# Nanobody mutations against a bacterial Fido domain-containing protein

The target is a Fido domain-containing protein from bacteria.

Target sequence: MPPRIYPTVAETIEAHRLLMEEFGGLHGIRDKGLLESAVLRPQNGYYGNLIEEASALMESLANNHAFIDGNKRVSFVMTDAMLRANGYFLDVEPHEGHKLITEAMEKNRFRFPMIRDWIASIVKRLPA

Starting nanobody (both chains are numbered sequentially): QVQLQESGGGLVQAGGSLRLSCAASGSTFNIVGMGWYRQAPGKLRELVAAITSRGKIRYADSVKGRFTISRDNAKNTVYLQMNSLKAEDTAVYYCNAYSRRGEGGTLYWGQGTQVTVSS

Folding the sequences together gives this model.
């Protein structure tokens, strides 16, 4: 099997900048250590498969509050980017995905078990 | 559904120039930003230059004044003109593209092209 491809902090920072430029929001990193922790979490050895690694990335980027603004958007974009780098993608209507994340975070329920189950239900293999 | 193909890398003497190209194909209508990153052995991948569909440009401090990013919208192609090359510019150069999708977007990467600057 080809080696697993993981996102870098630099890629995450630039994706965040583009999101803020295109959709609005406050630029800036609130806590660089939390950002580094979030981006490195998928490859720390605790997770058994790609879906779990993607879930760890999404949970941490959404909840660690490493950026001043746009944490939800960057969590989805970077998780989808990680999956695409490994031959998969998140097959969900963008509005439905955003609504689900927003509602779950408002109830403090956007955590690893829910995220894992959700990603498993929407992940698809990229066409050949 | 975007494919990126880099070209133009190679071996060049210090002080020389190279021009990299990155052609986007597939579902390119929603591309809102493209950029160049590089990764030297044993180092993290770093931003070199980025350009948005609206023409906003960013450069890493280490390349300002030496590198120029440009975009041909009709061809969905971005270029990186690299002048006054130094040994520290040796790296694999990657193109990326950010395509708008609903409330966010999708980030695509190319395969990379090697640039080697000999002293």

Structures and outcomes alike are computed: a structure prediction model's rating of the interface decides each effect, and nothing is measured in the lab.

## Round 1: R to Y at position 101

Changing R to Y at position 101, in the binder's CDR3, is predicted to be deleterious. An aromatic ring replaces a positive charge, but neither version docks convincingly, so contacts cannot explain the loss. The starting design remains the baseline.

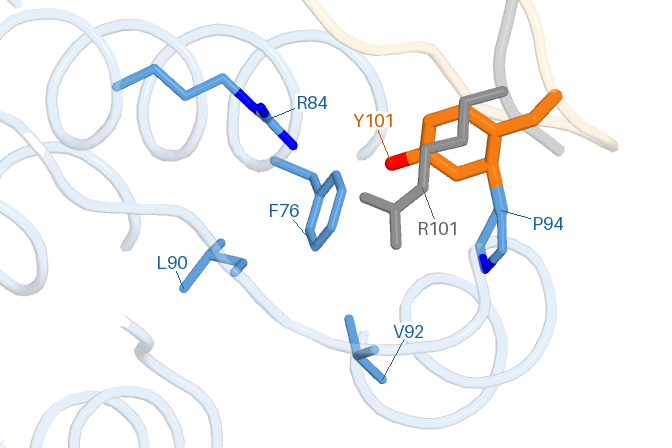
R to Y at position 101 near target F76, R84 and P94, with the old side chain gray, the new one orange and target residues blue. These views use one predicted model apiece and draw its polar contacts as dashes; some don't hold up in repeat predictions, and the text doesn't count them.

## Round 2: L to F at position 107

With L to F at position 107, also in CDR3, the design is inferior by the score. The side chain grows and stays hydrophobic, but placement is unreliable before and after, leaving the cause unknown.

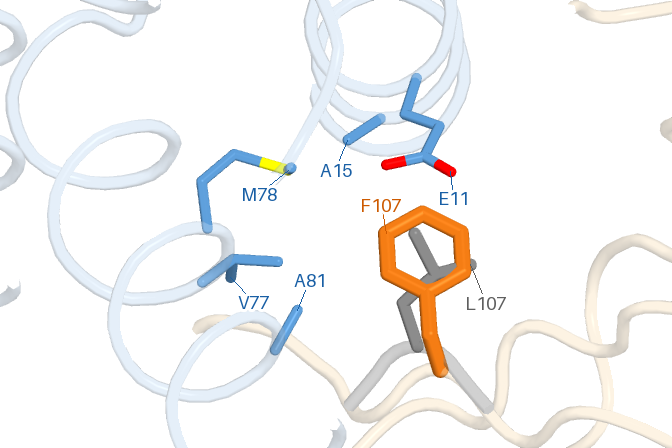
L to F at position 107, with target A15, V77 and A81.

## Round 3: V to H at position 32

In CDR1, V to H at position 32 is predicted to weaken binding. Histidine is larger and more polar than valine, though with neither version firmly placed, no contact can be blamed.

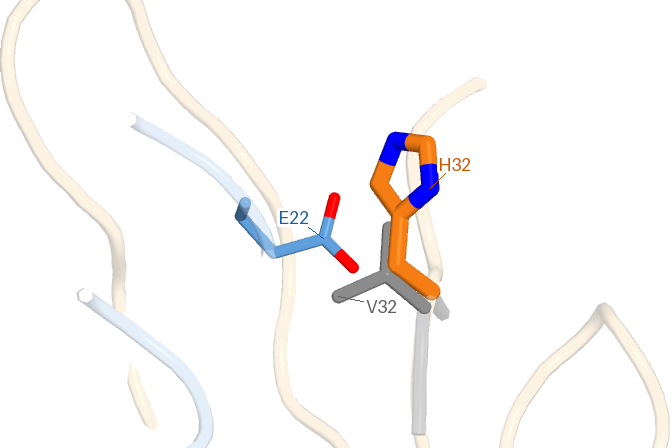
V to H at position 32, with target E22.

## Round 4: R to W at position 101

R to W at position 101 makes the nanobody less likely to bind, by the model. Both aromatics tried at this CDR3 site fall below arginine, and the still uncertain docking offers no reason.

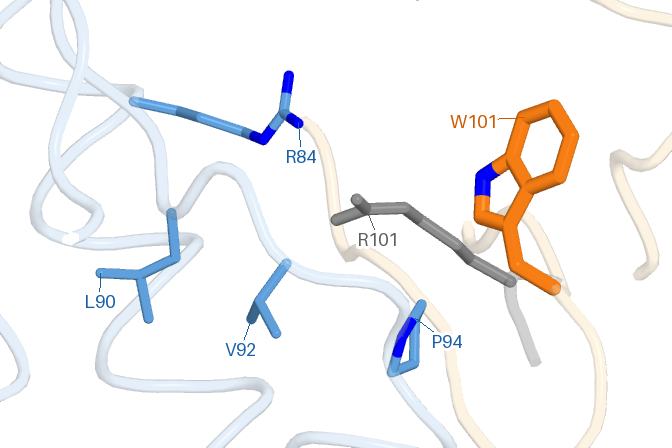
R to W at position 101, with target R84, V92 and P94.

## Round 5: Y to E at position 98

Y to E at position 98, early in CDR3, is predicted to be deleterious. It trades a ring for a negative charge, with no dependable contacts to compare.

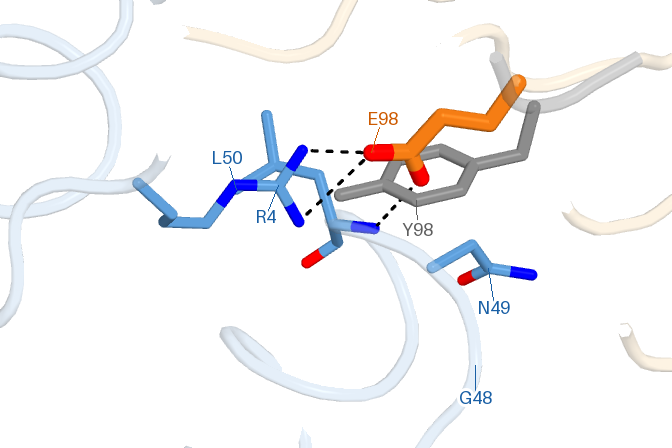
Y to E at position 98, with the old binder laid onto the new pose and target R4, N49 and L50 drawn.

## Round 6: E to F at position 103

The CDR3 mutation E to F at position 103 is predicted to be neutral. Swapping an acid for a hydrophobic ring leaves the binding mode unresolved, and the glutamate stays.

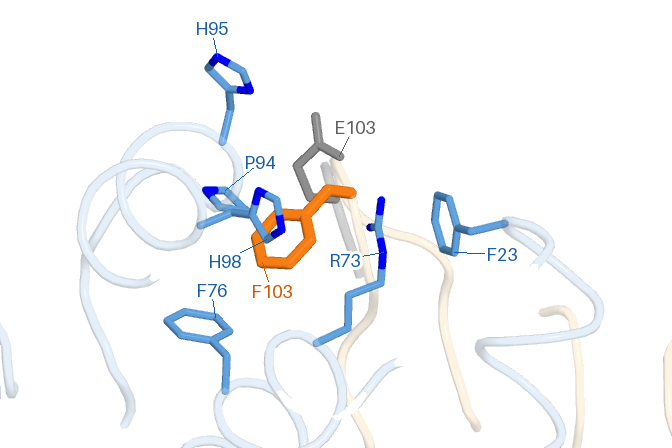
E to F at position 103, with target R73, H95 and H98.

## Round 7: R to S at position 58

R to S at position 58, in CDR2, is inferior by the score. A long, positive side chain becomes short and neutral, but neither model is certain enough to show what is lost.

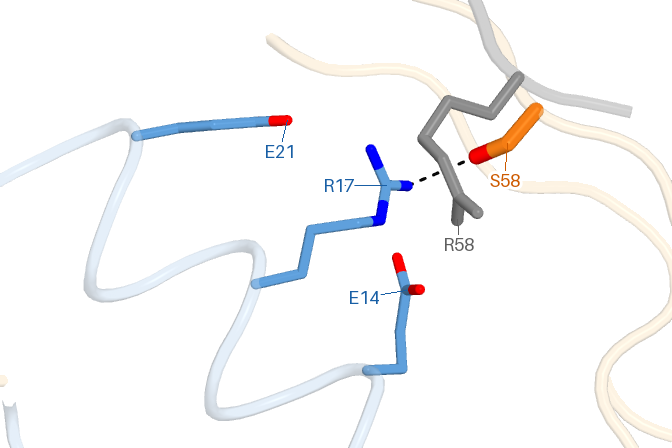
R to S at position 58, with target E14, R17 and E21.

## Round 8: R to V at position 54

The model predicts weaker binding for R to V at position 54. This also removes a positive charge from CDR2, again without a trustworthy interface to interpret.

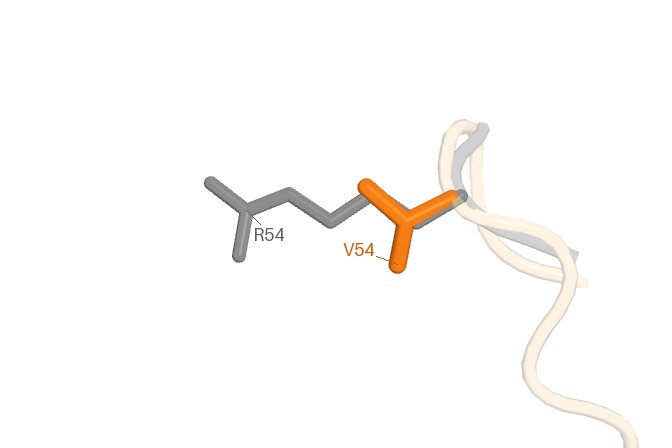
R to V at position 54, with the old binder laid onto the new pose and no target residue close enough to draw.

## Round 9: K to I at position 56

K to I at position 56, in CDR2, leaves the score about level. The lysine has no reliable placement, and the isoleucine only grazes target E21. The starting design is still the baseline.

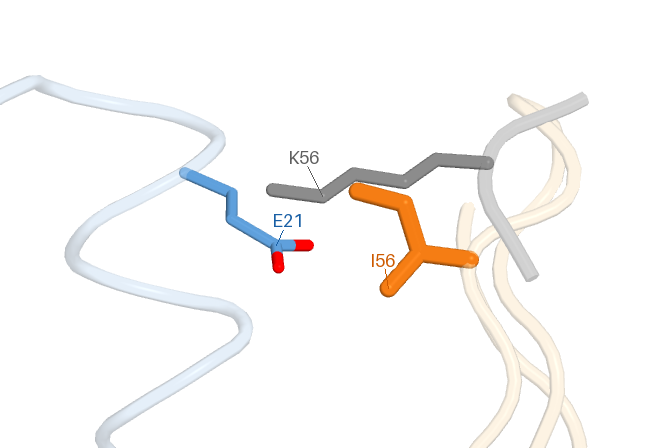
K to I at position 56, with target E21.

## Round 10: G to L at position 105

G to L at position 105, in CDR3, is predicted to strengthen binding greatly. Where the glycine version has no settled position, the leucine rests against target L18, L19, F23 and V77.

These helical residues form a hydrophobic patch, which glycine has no side chain to cover. Burying leucine there probably gives the loop an anchor and the nanobody a defined orientation. This design becomes the baseline.

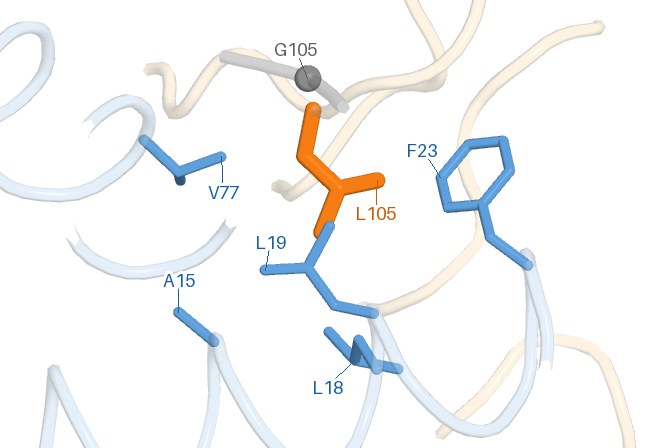
G to L at position 105, with target L18, L19, F23 and V77.

## Round 11: V to D at position 32 and L to F at position 107

Together, V to D at position 32 and L to F at position 107 are far inferior by the score. In CDR1, V32 lies against target E22, whereas the aspartate keeps no stable contact. In CDR3, L107 touches target A81, and the phenylalanine extends to A15, L18 and V77 as well.

The rest of the interface shifts. Binder Y98 loses its hydrogen bond to the target E11 backbone and its contact with A15, while binder Q1, L44 and R45 gain contacts with target R84, T8 and E11, respectively.

The aspartate may be repelled by E22, or the larger ring may crowd Y98. This round cannot separate the two, and both are dropped.

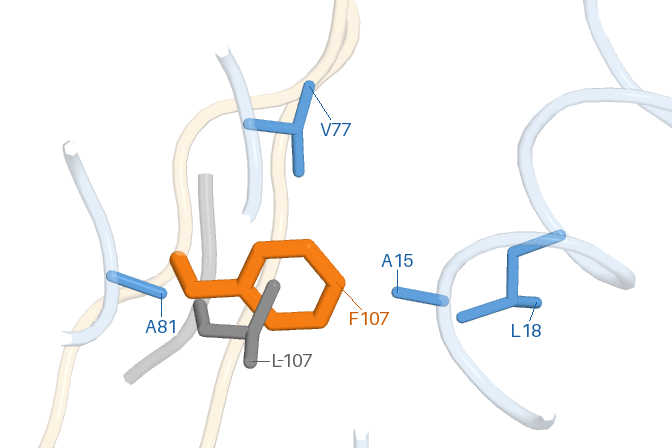
L to F at position 107, with target A15, L18, V77 and A81.

## Round 12: Y to F at position 98

Y to F at position 98 is predicted to be beneficial. The CDR3 tyrosine hydrogen-bonds to the target E11 backbone and packs against E14, A15 and L18. Phenylalanine keeps that packing and gives up the bond.

The ring therefore seems to be what matters. A hydroxyl in this partly hydrophobic setting may cost more to bury than its bond repays, a reading that also fits the poor result with glutamate. F98 joins L105 in the baseline.

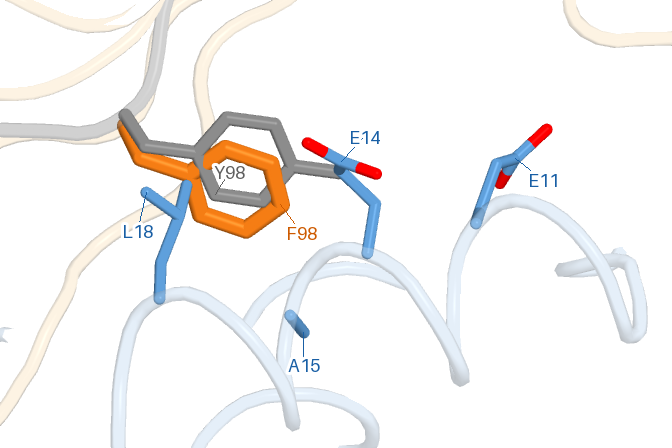
Y to F at position 98, with target E11, E14, A15 and L18.

## Round 13: E to P at position 103

Predicted binding hardly changes with E to P at position 103. The glutamate hydrogen-bonds to target H95. The proline instead sits against target P94, H95 and H98, and its backbone forms a hydrogen bond with R73.

The old and new interactions may roughly cancel. Since phenylalanine is also neutral in round 6, this CDR3 position looks tolerant. The baseline keeps E103.

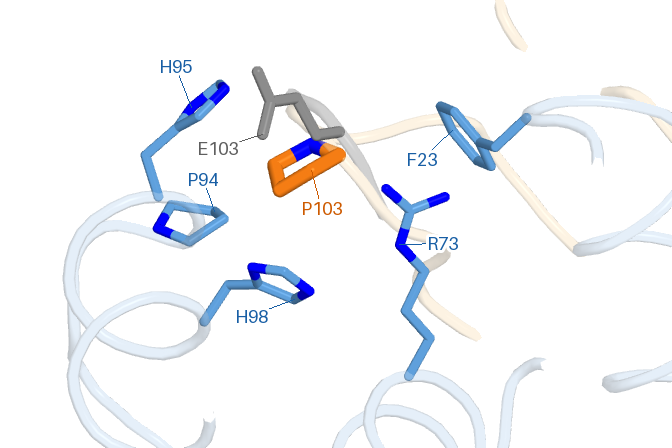
E to P at position 103, with target R73, P94, H95 and H98.

## Round 14: R to Y at position 101 and L to V at position 107

Combining R to Y at position 101 with L to V at position 107, both in CDR3, is predicted to be neutral. R101 packs against target P94 and hydrogen-bonds to the V92 backbone, but lies near the like charge of target R84. Tyrosine retains only the P94 contact. Valine touches target A81 as leucine does, and binder framework residue L47 gains contact with target E14.

Relief from repulsion may offset the lost hydrogen bond, though the paired mutations could also mask each other. Neither is carried forward.

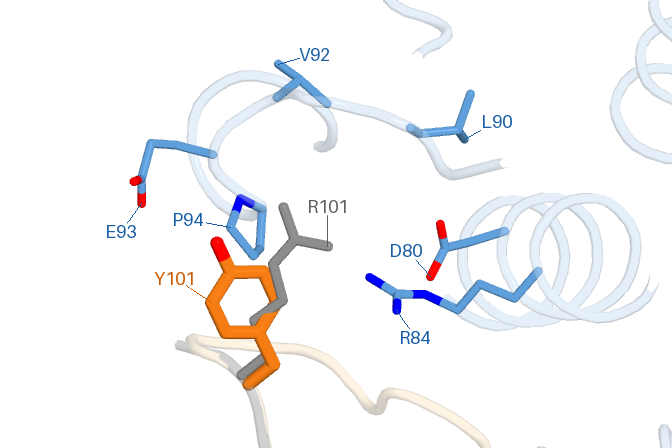
R to Y at position 101, with target R84, V92 and P94.

## Round 15: G to P at position 102 and G to Y at position 104

With G to P at position 102 and G to Y at position 104, the nanobody is more likely to bind, by the model. Both CDR3 glycines merely brush target F23, and G104 also skims P94. Now P102 lies against target P94 and H95, while Y104 covers F76, V77 and P94.

Binder E103 gains a salt bridge and a backbone hydrogen bond with target R73, and binder R100 gains packing against target E22. In exchange, binder F98 leaves target E14, and R101 no longer packs against P94.

The tyrosine plausibly extends the hydrophobic surface buried around L105, while proline may stiffen a flexible loop. The gain belongs to the pair, and both enter the baseline.

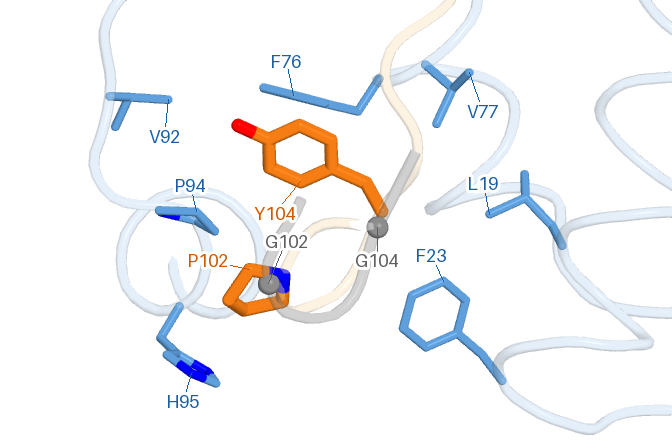
G to Y at position 104 and G to P at position 102, with target F23, F76, V77, P94 and H95.

## Round 16: Y to I at position 104

Y to I at position 104 is predicted to weaken binding. Isoleucine reaches the same target residues, F76, V77 and P94, but its neighbors lose ground: binder P102 parts from target P94 and H95, and binder E103 stops packing against target H98.

Hydrophobicity alone seems insufficient. The broad ring may hold the tip of CDR3 in a way that a smaller, branched side chain cannot. Y104 stays.

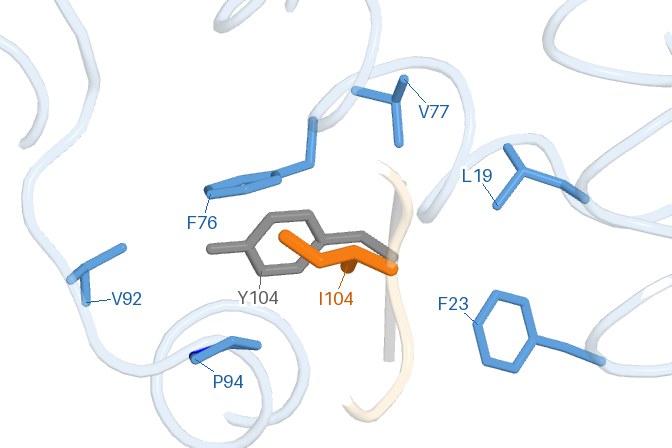
Y to I at position 104, with target F76, V77 and P94.

## Round 17: R to H at position 54

R to H at position 54 is about even with the baseline by the score. The CDR2 arginine forms a salt bridge with target E22, while histidine makes no lasting contact.

That bridge appears dispensable in this pose, perhaps because binder R100 also pairs with E22. The earlier drop with valine remains unexplained, and R54 is retained.

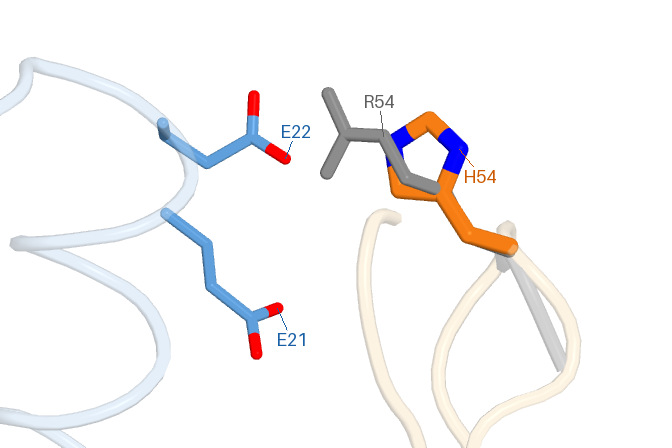
R to H at position 54, with target E21 and E22.

## Round 18: R to Y at position 100 and Y to L at position 104

R to Y at position 100 plus Y to L at position 104, both in CDR3, is predicted to be strongly deleterious. R100 forms a salt bridge with target E22, hydrogen-bonds to its backbone and packs against E22 and F23. Tyrosine preserves only the packing. At position 104, leucine keeps target F76 and P94 but loses V77.

Binder P102 and E103 shed the same packing as in round 16. A new hydrogen bond from binder R45 to the target Y6 backbone does not compensate. Losing both the charge pair and the ring at 104 could explain the large drop, but their shares are unknown. The baseline is unchanged.

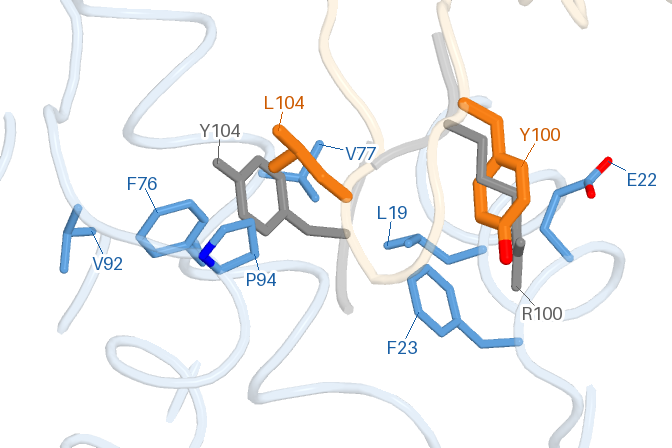
Y to L at position 104 and R to Y at position 100, with target E22, F23, F76, V77 and P94.

## What the target wants from a binder

The best design is the round 15 baseline, carrying F98, P102, Y104 and L105. It is far superior to the start by the score, and its interface is confidently modelled.

Final nanobody: QVQLQESGGGLVQAGGSLRLSCAASGSTFNIVGMGWYRQAPGKLRELVAAITSRGKIRYADSVKGRFTISRDNAKNTVYLQMNSLKAEDTAVYYCNAFSRRPEYLTLYWGQGTQVTVSS

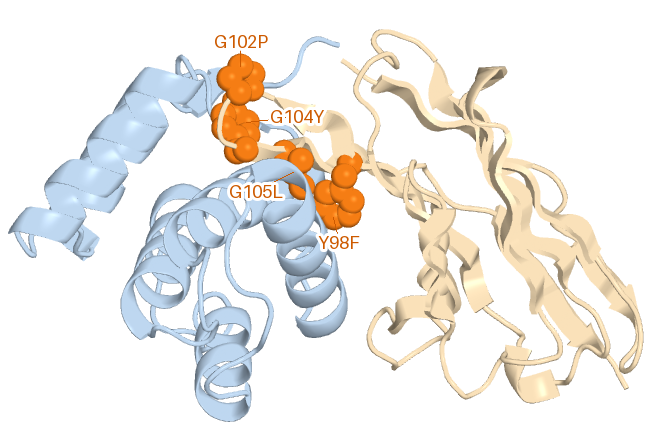
The final complex, with the target pale blue, the binder pale orange and the side chains that differ from the start as orange spheres.

Above all, the predictions favor a CDR3 that covers the target's hydrophobic helical surface. Leucine at binder position 105, against target L18, L19, F23 and V77, is the clearest single gain. Position 98 prefers phenylalanine over target A15 and L18. Position 104 prefers tyrosine against target F76, V77 and P94, with proline at 102 as its partner beside P94 and H95.

Around this core, the model places positive binder residues against the target's acids: R45 with E11, R58 with E14, K56 with E21, and R54 and R100 with E22. R100 looks worth keeping, although it is never changed alone. Positions 54 and 103 appear to allow some variation despite their salt bridges.

The predictions argue against glycine at 105, an acid at 98 and a smaller aliphatic residue in place of Y104. With less certainty, they also disfavor histidine or aspartate at 32, serine at 58 and phenylalanine at 107, where leucine already meets target A81.